Scientist: The binder covers a surface built mostly from helices and a few loops, with many acidic side chains and some aromatic ones. It belongs to a DUF4259 domain-containing protein from Kitasatospora, possibly just one domain of it.

The target sequence is: MGTWGTGLYTDDTACDVRDAFRDALRAGADAQEAEARVLDAFAEELADPDERAVVRLALADTQSRLGRLTPSARREALALLDAGGDLERHREAGAAEVRRRAAVLRRLRTRLEGPQPEPRPLPARRPTPAQAVPGSVYAYRARSGQPYLLRVVGLADVGCSTGPVVRFLDHPGPDLPDPAALAQIPERRHHPRWKRTEVVIRDDARAERDQAGLVLVGEHPVPPLTPSPNGRTASTWAELRTYLETRDDLARTTG

The starting design, a 64-residue minibinder, is: SEYWNKVEKFLSGYKTIDARIKALEKMIKIVKKKMRKANGENFAKLWEQYQILKKQKRFFKRNF

Modelled complex:
Amino acid sequence: MGTWGTGLYTDDTACDVRDAFRDALRAGADAQEAEARVLDAFAEELADPDERAVVRLALADTQSRLGRLTPSARREALALLDAGGDLERHREAGAAEVRRRAAVLRRLRTRLEGPQPEPRPLPARRPTPAQAVPGSVYAYRARSGQPYLLRVVGLADVGCSTGPVVRFLDHPGPDLPDPAALAQIPERRHHPRWKRTEVVIRDDARAERDQAGLVLVGEHPVPPLTPSPNGRTASTWAELRTYLETRDDLARTTG
Amino acid sequence: SEYWNKVEKFLSGYKTIDARIKALEKMIKIVKKKMRKANGENFAKLWEQYQILKKQKRFFKRNF
């Protein structure tokens, strides 16, 4: 990412806005549709005086860098910049920080007021060296020691590429199952607390899977995956690990 | 991070995701209040804490 963005994209909300806009474009939305999805997804932040400027500025900056600046996003961002941007919130950080933030905001204004680039193709995530194979079963051992099993049930489109679709298995633990029994373990499709039943992995890489702590425990044949009419929730392996740790922790507090 | 470990321990005392989200909202409110009174290095530390709390709250809301 560019060095000019250090001030703006040191804010996690700005990063999430940028990612959400890009993801909407990757899913096939045009700029207007992608903007609408971002504004809806960040409605709570837009209602927060401390977050509203960050959302609007990050959206306009992201759109401008991609040659997809909408008239509405430009208008809203320039109005916020005319009102001082978010400098007031940074006043207590000291004069050097305020000057640095003001410089970031000035560069953004220049870009928004100037000629816009031609629409750019989205940067493709570099494909991973290997994708998880349909029929593979992986285990994640939570910090508690509880194993969580994941079955790769097929491949699906995610952004500009293809990723494995994983489903959570209903495994009582605490021991890993015999590989010969893997095909018989039911998928956890109806749970009163955990409504997420599957995810599609974006940016699948063996190194990322290994770093997340996923260990292959066996393989078995799976039927062809059918399309999902409502789409699938996307996740990285690292995000899936965090989901499983949170779920594990919540289960222990009730159990 | 050291701060995230403290937050994780604090959240472990809550039995539902909604209660954890509410706890995060309260922590965010406290950090925002402290940032308005902070300066220099102390502001930067609180700013990082604010980013961590916001990210975790959004993660919970979107994944559960």
């Amino acid at each position: 990412m560019g060095t000019w963005g250090t001030g703006l994209y040191t804010d996690d909300t700005a990063c999430d806005v940028r990612d959400a806009f890009r993801d909407a474009l990757r899913a096939g939305a045009d700029a207007q549709e992608a903007e609408a999805r971002v504004l809806d997804a960040f409605a709570e932040e837009l209602a927060d005086p401390d977050e509203r400027a960050v959302v609007r500025l990050a959206l306009a900056d992201t759109q401008s860098r991609l040659g997809r600046l909408t008239p509405s996003a430009r208008r809203e961002a320039l109005a916020l910049l005319d009102a001082g941007g978010d400098l007031e919130r940074h006043r207590e950080a000291g004069a050097a920080e305020v000057r640095r933030r003001a410089a970031v905001l000035r560069r953004l204004r220049t870009r928004l007021e100037g000629p816009q680039p031609e629409p750019r193709p989205l940067p493709a995530r570099r494909p991973t060296p290997a994708q998880a194979v349909p029929g593979s079963v992986y285990a994640y051992r939570a910090r508690s020691g509880q194993p969580y099993l994941l079955r790769v049930v097929g491949l699906a489109d995610v952004g500009c590429s293809t990723g494995p679709v994983v489903r959570f298995l209903d495994h009582p633990g605490p021991d890993l199952p015999d590989p010969a029994a893997l095909a018989q373990i039911p998928e956890r499709r109806h749970h009163p607390r955990w409504k997420r039943t599957e995810v599609v992995i974006r940016d699948d890489a063996r190194a990322e899977r290994d770093q997340a702590g996923l260990v292959l425990v066996g393989e078995h044949p799976v039927p062809p995956l059918t399309p999902s009419p409502n789409g699938r929730t996307a996740s990285t392996w690292a995000e899936l690990r965090t989901y499983l740790e949170t779920r594990d922790d919540l289960a222990r507090t009730t159990g | 991070s050291e701060y995230w470990n403290k937050v994780e321990k604090f959240l472990s005392g809550y039995k539902t995701i909604d209660a954890r989200i509410k706890a995060l909202e309260k922590m965010i409110k406290i950090v925002k209040k402290k940032m308005r009174k902070a300066n220099g290095e102390n502001f930067a530390k609180l700013w990082e804490q604010y980013q961590i709390l916001k990210k975790q709250k959004r993660f919970f809301k979107r994944n559960f």

Colleague: All structures and binding effects here come from a model's predictions, not from measurement. The binder has three helices and meets the target mainly through the third. Each mutant is compared with the parent, the best design so far.

Scientist: What does K54S/R62M do?

Colleague: It is predicted to weaken binding greatly, and the model cannot place the mutant reliably. In helix 3, the parent's Lys54 forms salt bridges with the target's Asp11 and Glu51 and hydrogen-bonds to Thr13, whereas Arg62 only grazes the target. Serine is short and uncharged, so losing the lysine is the likelier cause, though the mutations are not separated.

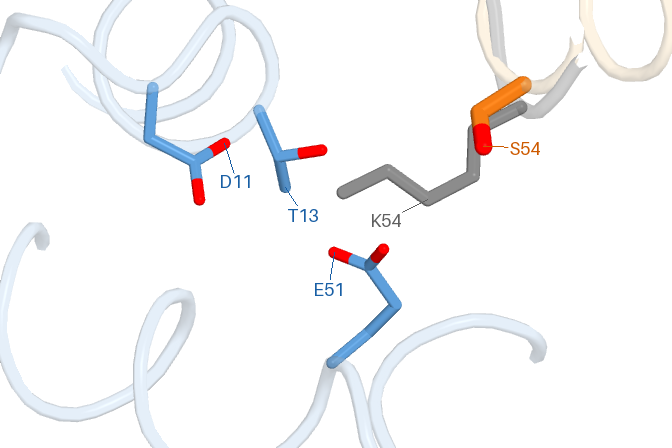
K54S is shown by the target's Asp11, Thr13 and Glu51, with the old side chain gray, the new one orange and target residues blue. In every panel, a dashed line is a polar contact in that particular model; some don't hold up in repeat predictions, and the text doesn't count them.

Scientist: And F59D/R62H?

Colleague: That is far inferior by the score, again with no trustworthy pose. The binder's Phe59, in helix 3, rests against the target's Thr242 and Tyr243. Aspartate would replace that nonpolar ring with a charge that is costly to bury, although replacing Arg62 may also matter.

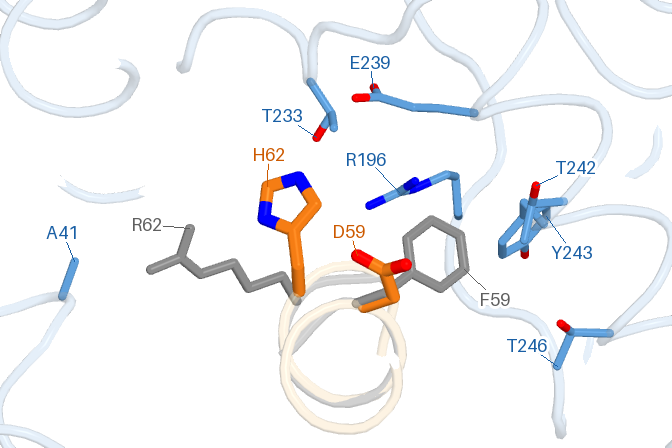
F59D/R62H is laid onto the parent's pose, near the target's Ala41, Arg196, Thr242 and Tyr243.

Scientist: How does Y50W/R62T fare?

Colleague: It is predicted to weaken binding, and its placement is uncertain. Tyr50 in helix 3 hydrogen-bonds to the target's Glu51, and tryptophan is bulkier and lacks the hydroxyl. Still, all three mutants so far remove the binder's Arg62, which could matter more than its faint contacts suggest.

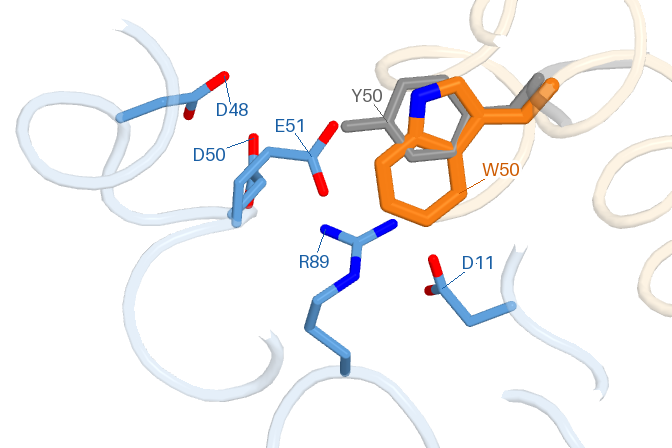
Y50W is shown among the target's Asp11, Asp48, Asp50, Glu51 and Arg89.

Scientist: What about E8R/R36N?

Colleague: It is inferior by the score. Glu8 in helix 1 forms a salt bridge with the target's Arg143; arginine still touches that residue, but puts two positive charges together. In helix 2, Asn36 gives up only a marginal contact with the target's Glu92, so repulsion seems the better explanation.

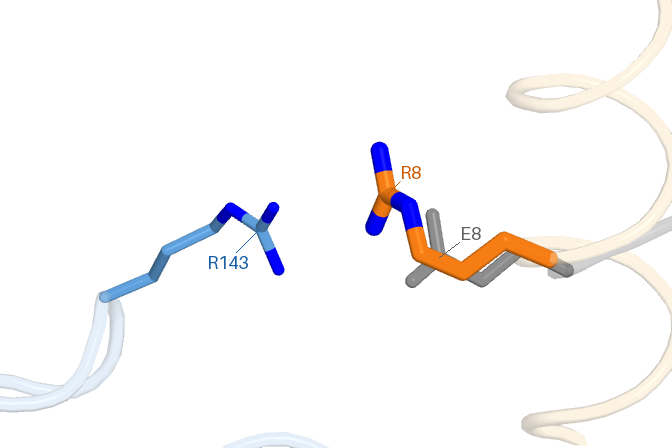
E8R is shown beside the target's Arg143.

Scientist: What happens with K55R/Q56F?

Colleague: This pair in helix 3 is predicted to strengthen binding and becomes the parent. Lys55 merely leans on the target's Asp12, while Arg55 forms a salt bridge with it, plausibly helped by its broad guanidinium group. Gln56 has no lasting contact, but Phe56 packs against the target's Thr242. The binder's Trp4 also gains contacts with the target's Glu239 and Thr242. Either mutation could be responsible.

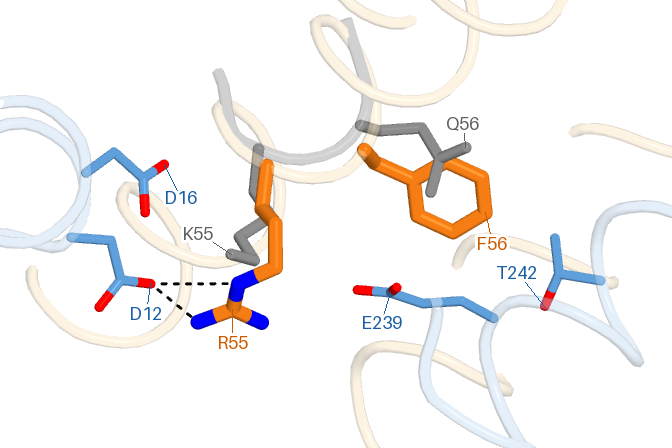
K55R/Q56F is shown with the target's Asp12, Asp16, Glu239 and Thr242.

Scientist: And R20Q/A44E on that parent?

Colleague: Binding is predicted to weaken. Arg20 in helix 2 loses its salt bridge to the target's Asp249, and neutral glutamine only brushes Thr246. Glu44 in the binder's helix 3 packs against the target's Trp4 as alanine does, but brings negative charge to an acidic surface. The binder's Arg58 also loses its bridge to the target's Asp16.

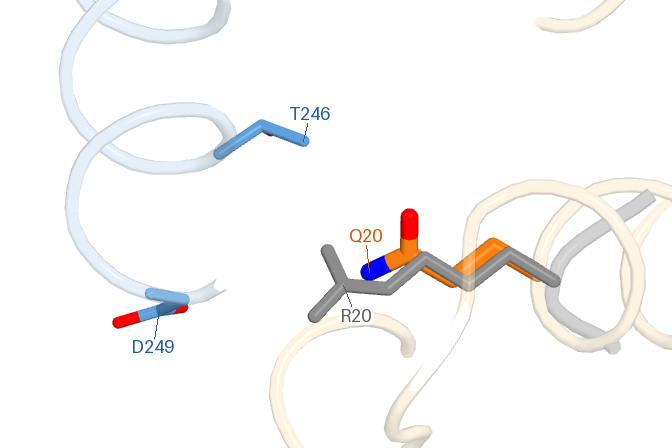
R20Q is shown near the target's Thr246 and Asp249.

Scientist: What does F43Y/F56T give?

Colleague: A design superior by the score, so both mutations carry forward. Phe43 in helix 3 touches the target's His90 and Ala93. Tyrosine keeps those contacts, adds Trp4 and Glu92, and hydrogen-bonds to His90, presumably through its hydroxyl. Thr56 gives up the packing on the target's Thr242, so that contact looks dispensable. Tyrosine is the likelier contributor, but is not tested alone.

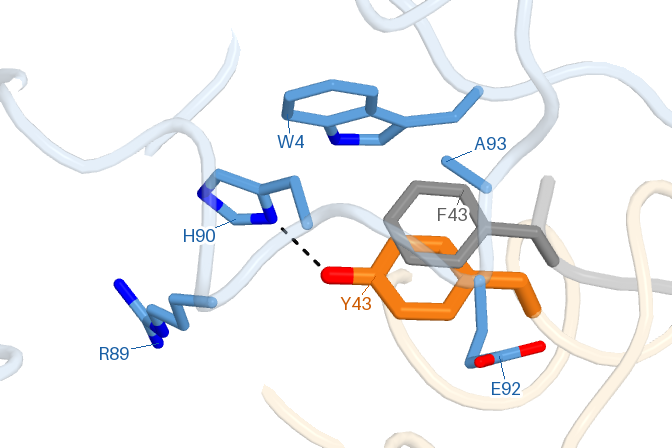
F43Y is shown among the target's Trp4, Arg89, His90, Glu92 and Ala93.

Scientist: How about K54N/N63F?

Colleague: It is predicted to weaken binding. Asn54 hardly reaches the target's Thr13 and Glu51, and both of the lysine's salt bridges disappear. At the end of helix 3, Phe63 adds packing on the target's Val199, Thr233 and Ser235, but loses asparagine's hydrogen bond to Arg196. The extra packing apparently cannot repay the polar losses.

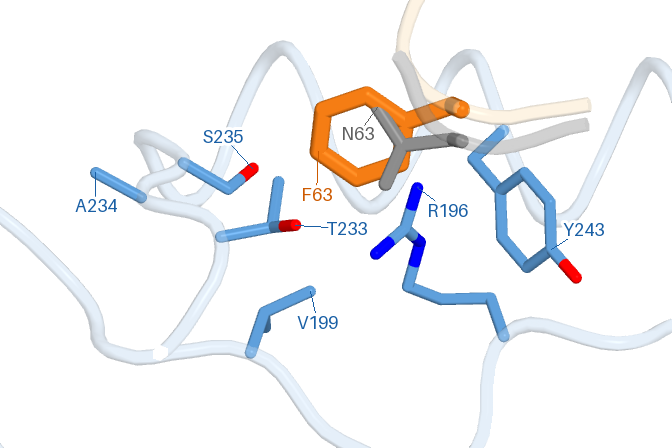
N63F is shown with the target's Arg196, Val199, Thr233, Ser235 and Tyr243.

Scientist: And E41K/K61R?

Colleague: The score ranks this one superior, making it the new parent. Both sites are in helix 3. Lys61 pairs with the target's Glu44, while Arg61 bridges both Glu44 and Glu45. The binder's Glu41 makes no stable contact and Lys41 just skims the target's Gly2, but the charge reversal may suit the acidic surface. Both changes could help.

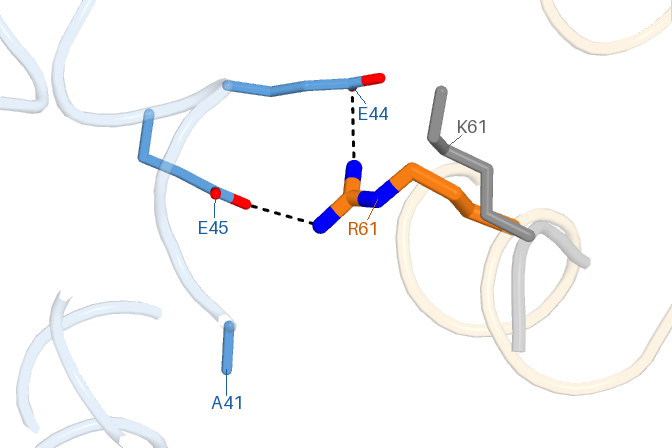
K61R is shown by the target's Ala41, Glu44 and Glu45.

Scientist: What comes of Q51I/K57R?

Colleague: A large predicted weakening of binding. Gln51 in helix 3 hydrogen-bonds to the backbone of the target's Asp12. Isoleucine packs against Asp11 and Asp12 but offers them no polar partner. Binder position 57 makes only a glancing contact either way, and the binder's Tyr43 and Ala44 lose some packing. The missing hydrogen bond may contribute, without clearly explaining so large a drop.

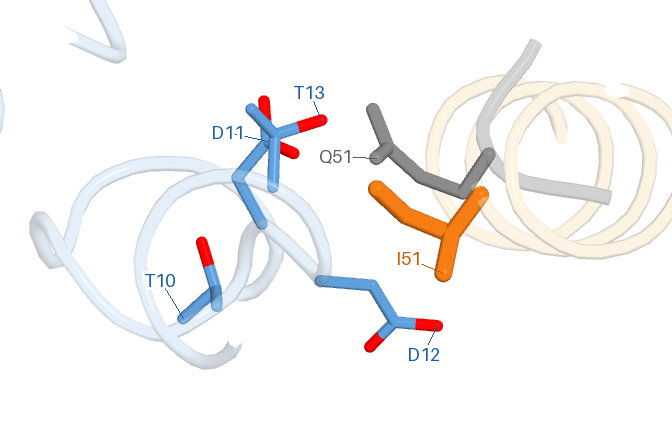
Q51I is shown beside the target's Thr10, Asp11, Asp12 and Thr13.

Scientist: What about S12N/W47L?

Colleague: It is far inferior by the score, and no dependable pose emerges. Trp47 in helix 3 lies against the target's Trp4, Asp11 and His90, while Ser12 in helix 1 scarcely meets the target. Leucine probably cannot fill the space of the broad indole ring.

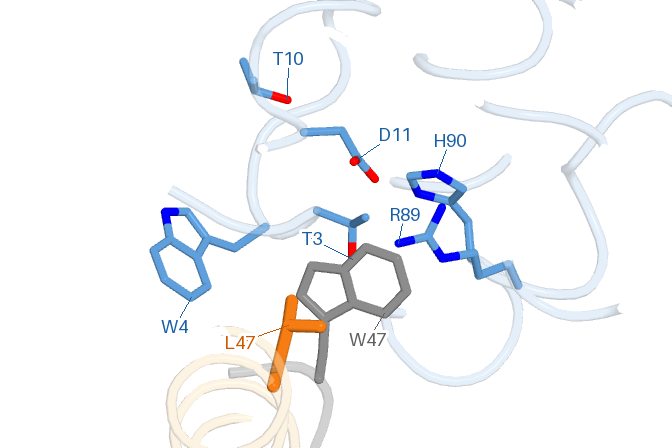
W47L is shown among the target's Trp4, Thr10, Asp11, Arg89 and His90.

Scientist: How does E8K/R55Y compare?

Colleague: It is predicted to weaken binding. Lys8, like arginine earlier, replaces a salt bridge with a like charge near the target's Arg143. In this parent, Arg55 bridges the target's Asp12 and Asp16, whereas tyrosine only grazes Asp12. Both mutations remove charge pairing, so both may cost something.

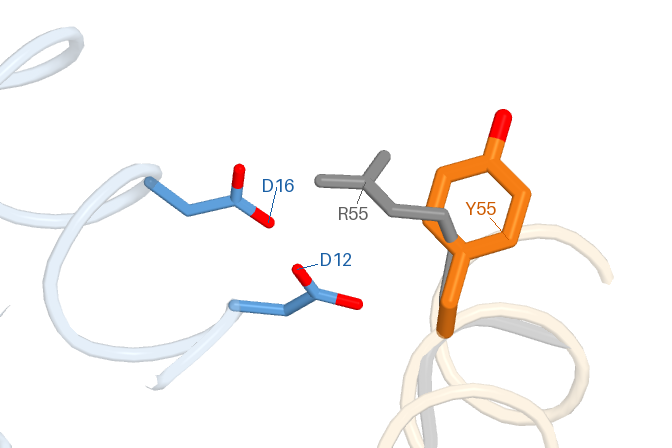
R55Y is shown with the target's Asp12 and Asp16.

Scientist: And G40K/W47F?

Colleague: By the score, it is inferior. The backbone of Gly40 in helix 3 hydrogen-bonds to that of the target's Glu92; Lys40 loses this and rests on Ala93. Phe47 keeps the target's Asp11 and His90 and adds Thr10, but loses Trp4. The drop is smaller than with leucine, which fits a preference for an aromatic ring, though the accompanying mutations differ.

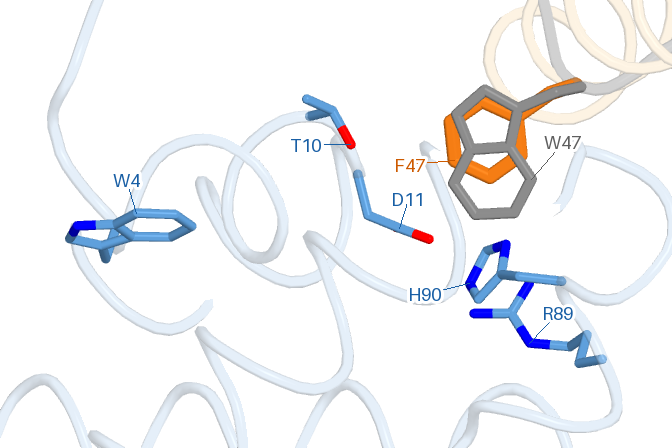
W47F is shown near the target's Trp4, Thr10, Asp11 and His90.

Scientist: What does Y14Q/Y43W do?

Colleague: It is predicted to weaken binding. Trp43 still packs on the target's His90, Glu92 and Ala93, but lacks the hydrogen bond to His90. Binder positions 43 and 47 both lose the target's Trp4, so the bigger ring may disturb the local fit. Position 14, in a binder loop, is barely in contact before or after.

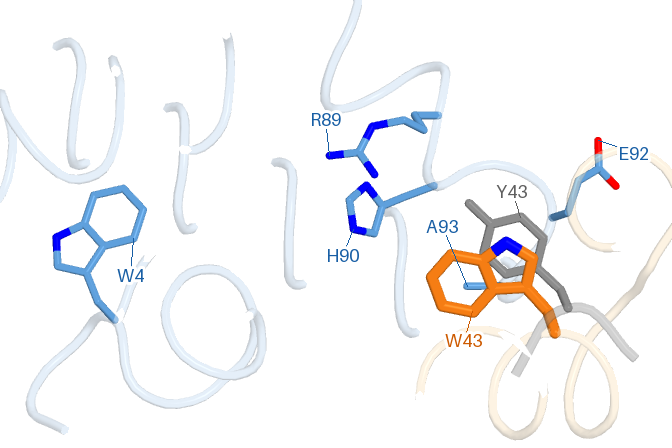
Y43W is shown among the target's Trp4, His90, Glu92 and Ala93.

Scientist: What about Y43L/A44P?

Colleague: That is inferior by the score. Leu43 abandons all of tyrosine's partners and touches the target's Glu97 instead. Pro44 keeps the target's Trp4 but loses Thr3, and proline may distort helix 3. Farther away, the binder's Lys32 and Arg61 each lose a salt bridge, suggesting a shifted pose.

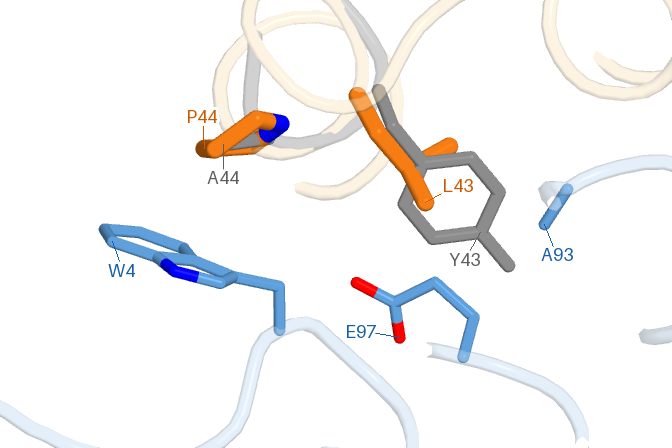
Y43L/A44P is shown with the parent laid onto the new pose, near the target's Trp4, Ala93 and Glu97.

Scientist: And K41R/R58S?

Colleague: Binding is predicted to weaken sharply. Arg58 in helix 3 bridges the target's Asp12, Asp16 and Glu45, hydrogen-bonds to Thr13 and packs against Phe42. Serine keeps none of this. Arg41 retains its charge and loses only a faint touch on the target's Gly2, so the Arg58 network probably accounts for most of the loss.

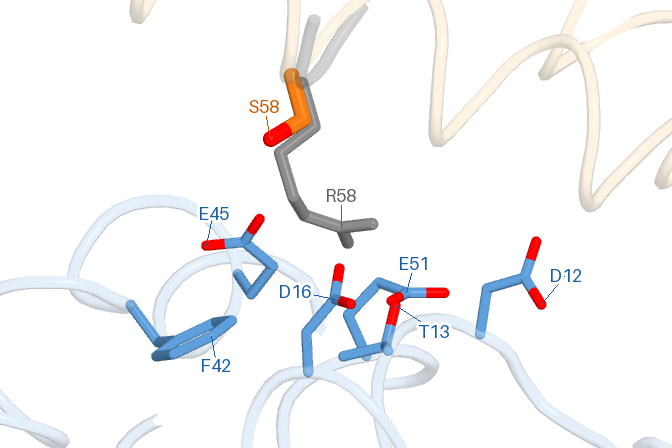
R58S is shown with the target's Asp12, Thr13, Asp16, Phe42 and Glu45.

Scientist: How does A44S/F64W fare?

Colleague: It is inferior by the score. Ser44 loses most of alanine's packing on the target's Thr3 and Trp4. At the binder's tail, Trp64 keeps phenylalanine's contacts and adds the target's His191 and Leu250, with a backbone hydrogen bond to His191. However, the binder's Arg61 loses its bridge to the target's Glu45, and Asn63 its bond to Arg196. The larger ring may pull the helix end out of position.

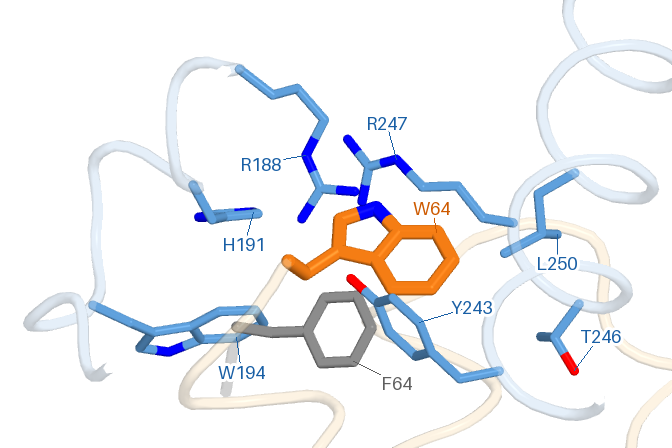
F64W is shown among the target's His191, Trp194, Tyr243, Thr246, Arg247 and Leu250.

Scientist: Which design is best overall?

Colleague: The one carrying E41K/F43Y/K55R/Q56T/K61R. It is far superior to the start by the score, and its interface is predicted with confidence.

Its sequence is: SEYWNKVEKFLSGYKTIDARIKALEKMIKIVKKKMRKANGKNYAKLWEQYQILKRTKRFFRRNF

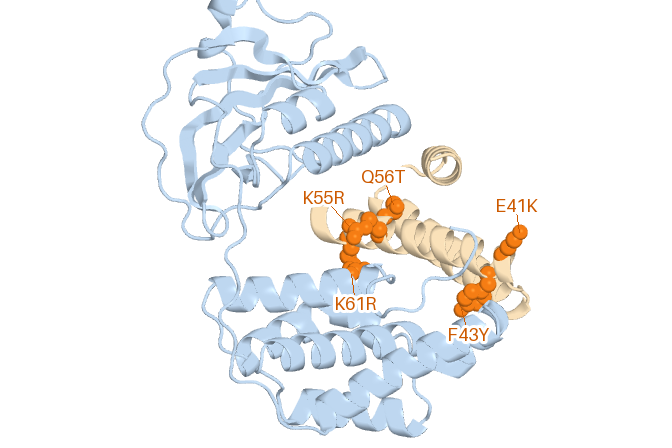
The final complex is shown with the target pale blue, the binder pale orange and side chains that differ from the start as orange spheres.

Scientist: So what does this target want from a binder?

Colleague: The predictions favor long, positive side chains along helix 3: Lys54, Arg55, Arg58 and Arg61, facing the target's Asp11, Asp12, Asp16, Glu44, Glu45 and Glu51. Beside them, the binder's Tyr50 and Gln51 supply hydrogen bonds.

At one end, they favor Tyr43, Trp47 and a small Ala44 against the target's Trp4 and His90 region. At the other, the binder's Phe59 and Phe64 pack around the target's Tyr243, and Asn63 bonds to Arg196. Outside that helix, they favor Glu8 opposite the target's Arg143 and Arg20 opposite Asp249.

They disfavor shortening the basic side chains, putting positive charge at position 8, introducing proline into helix 3, and trading polar bonds for bulk. Since mutations always come in pairs, each single-position preference remains an inference.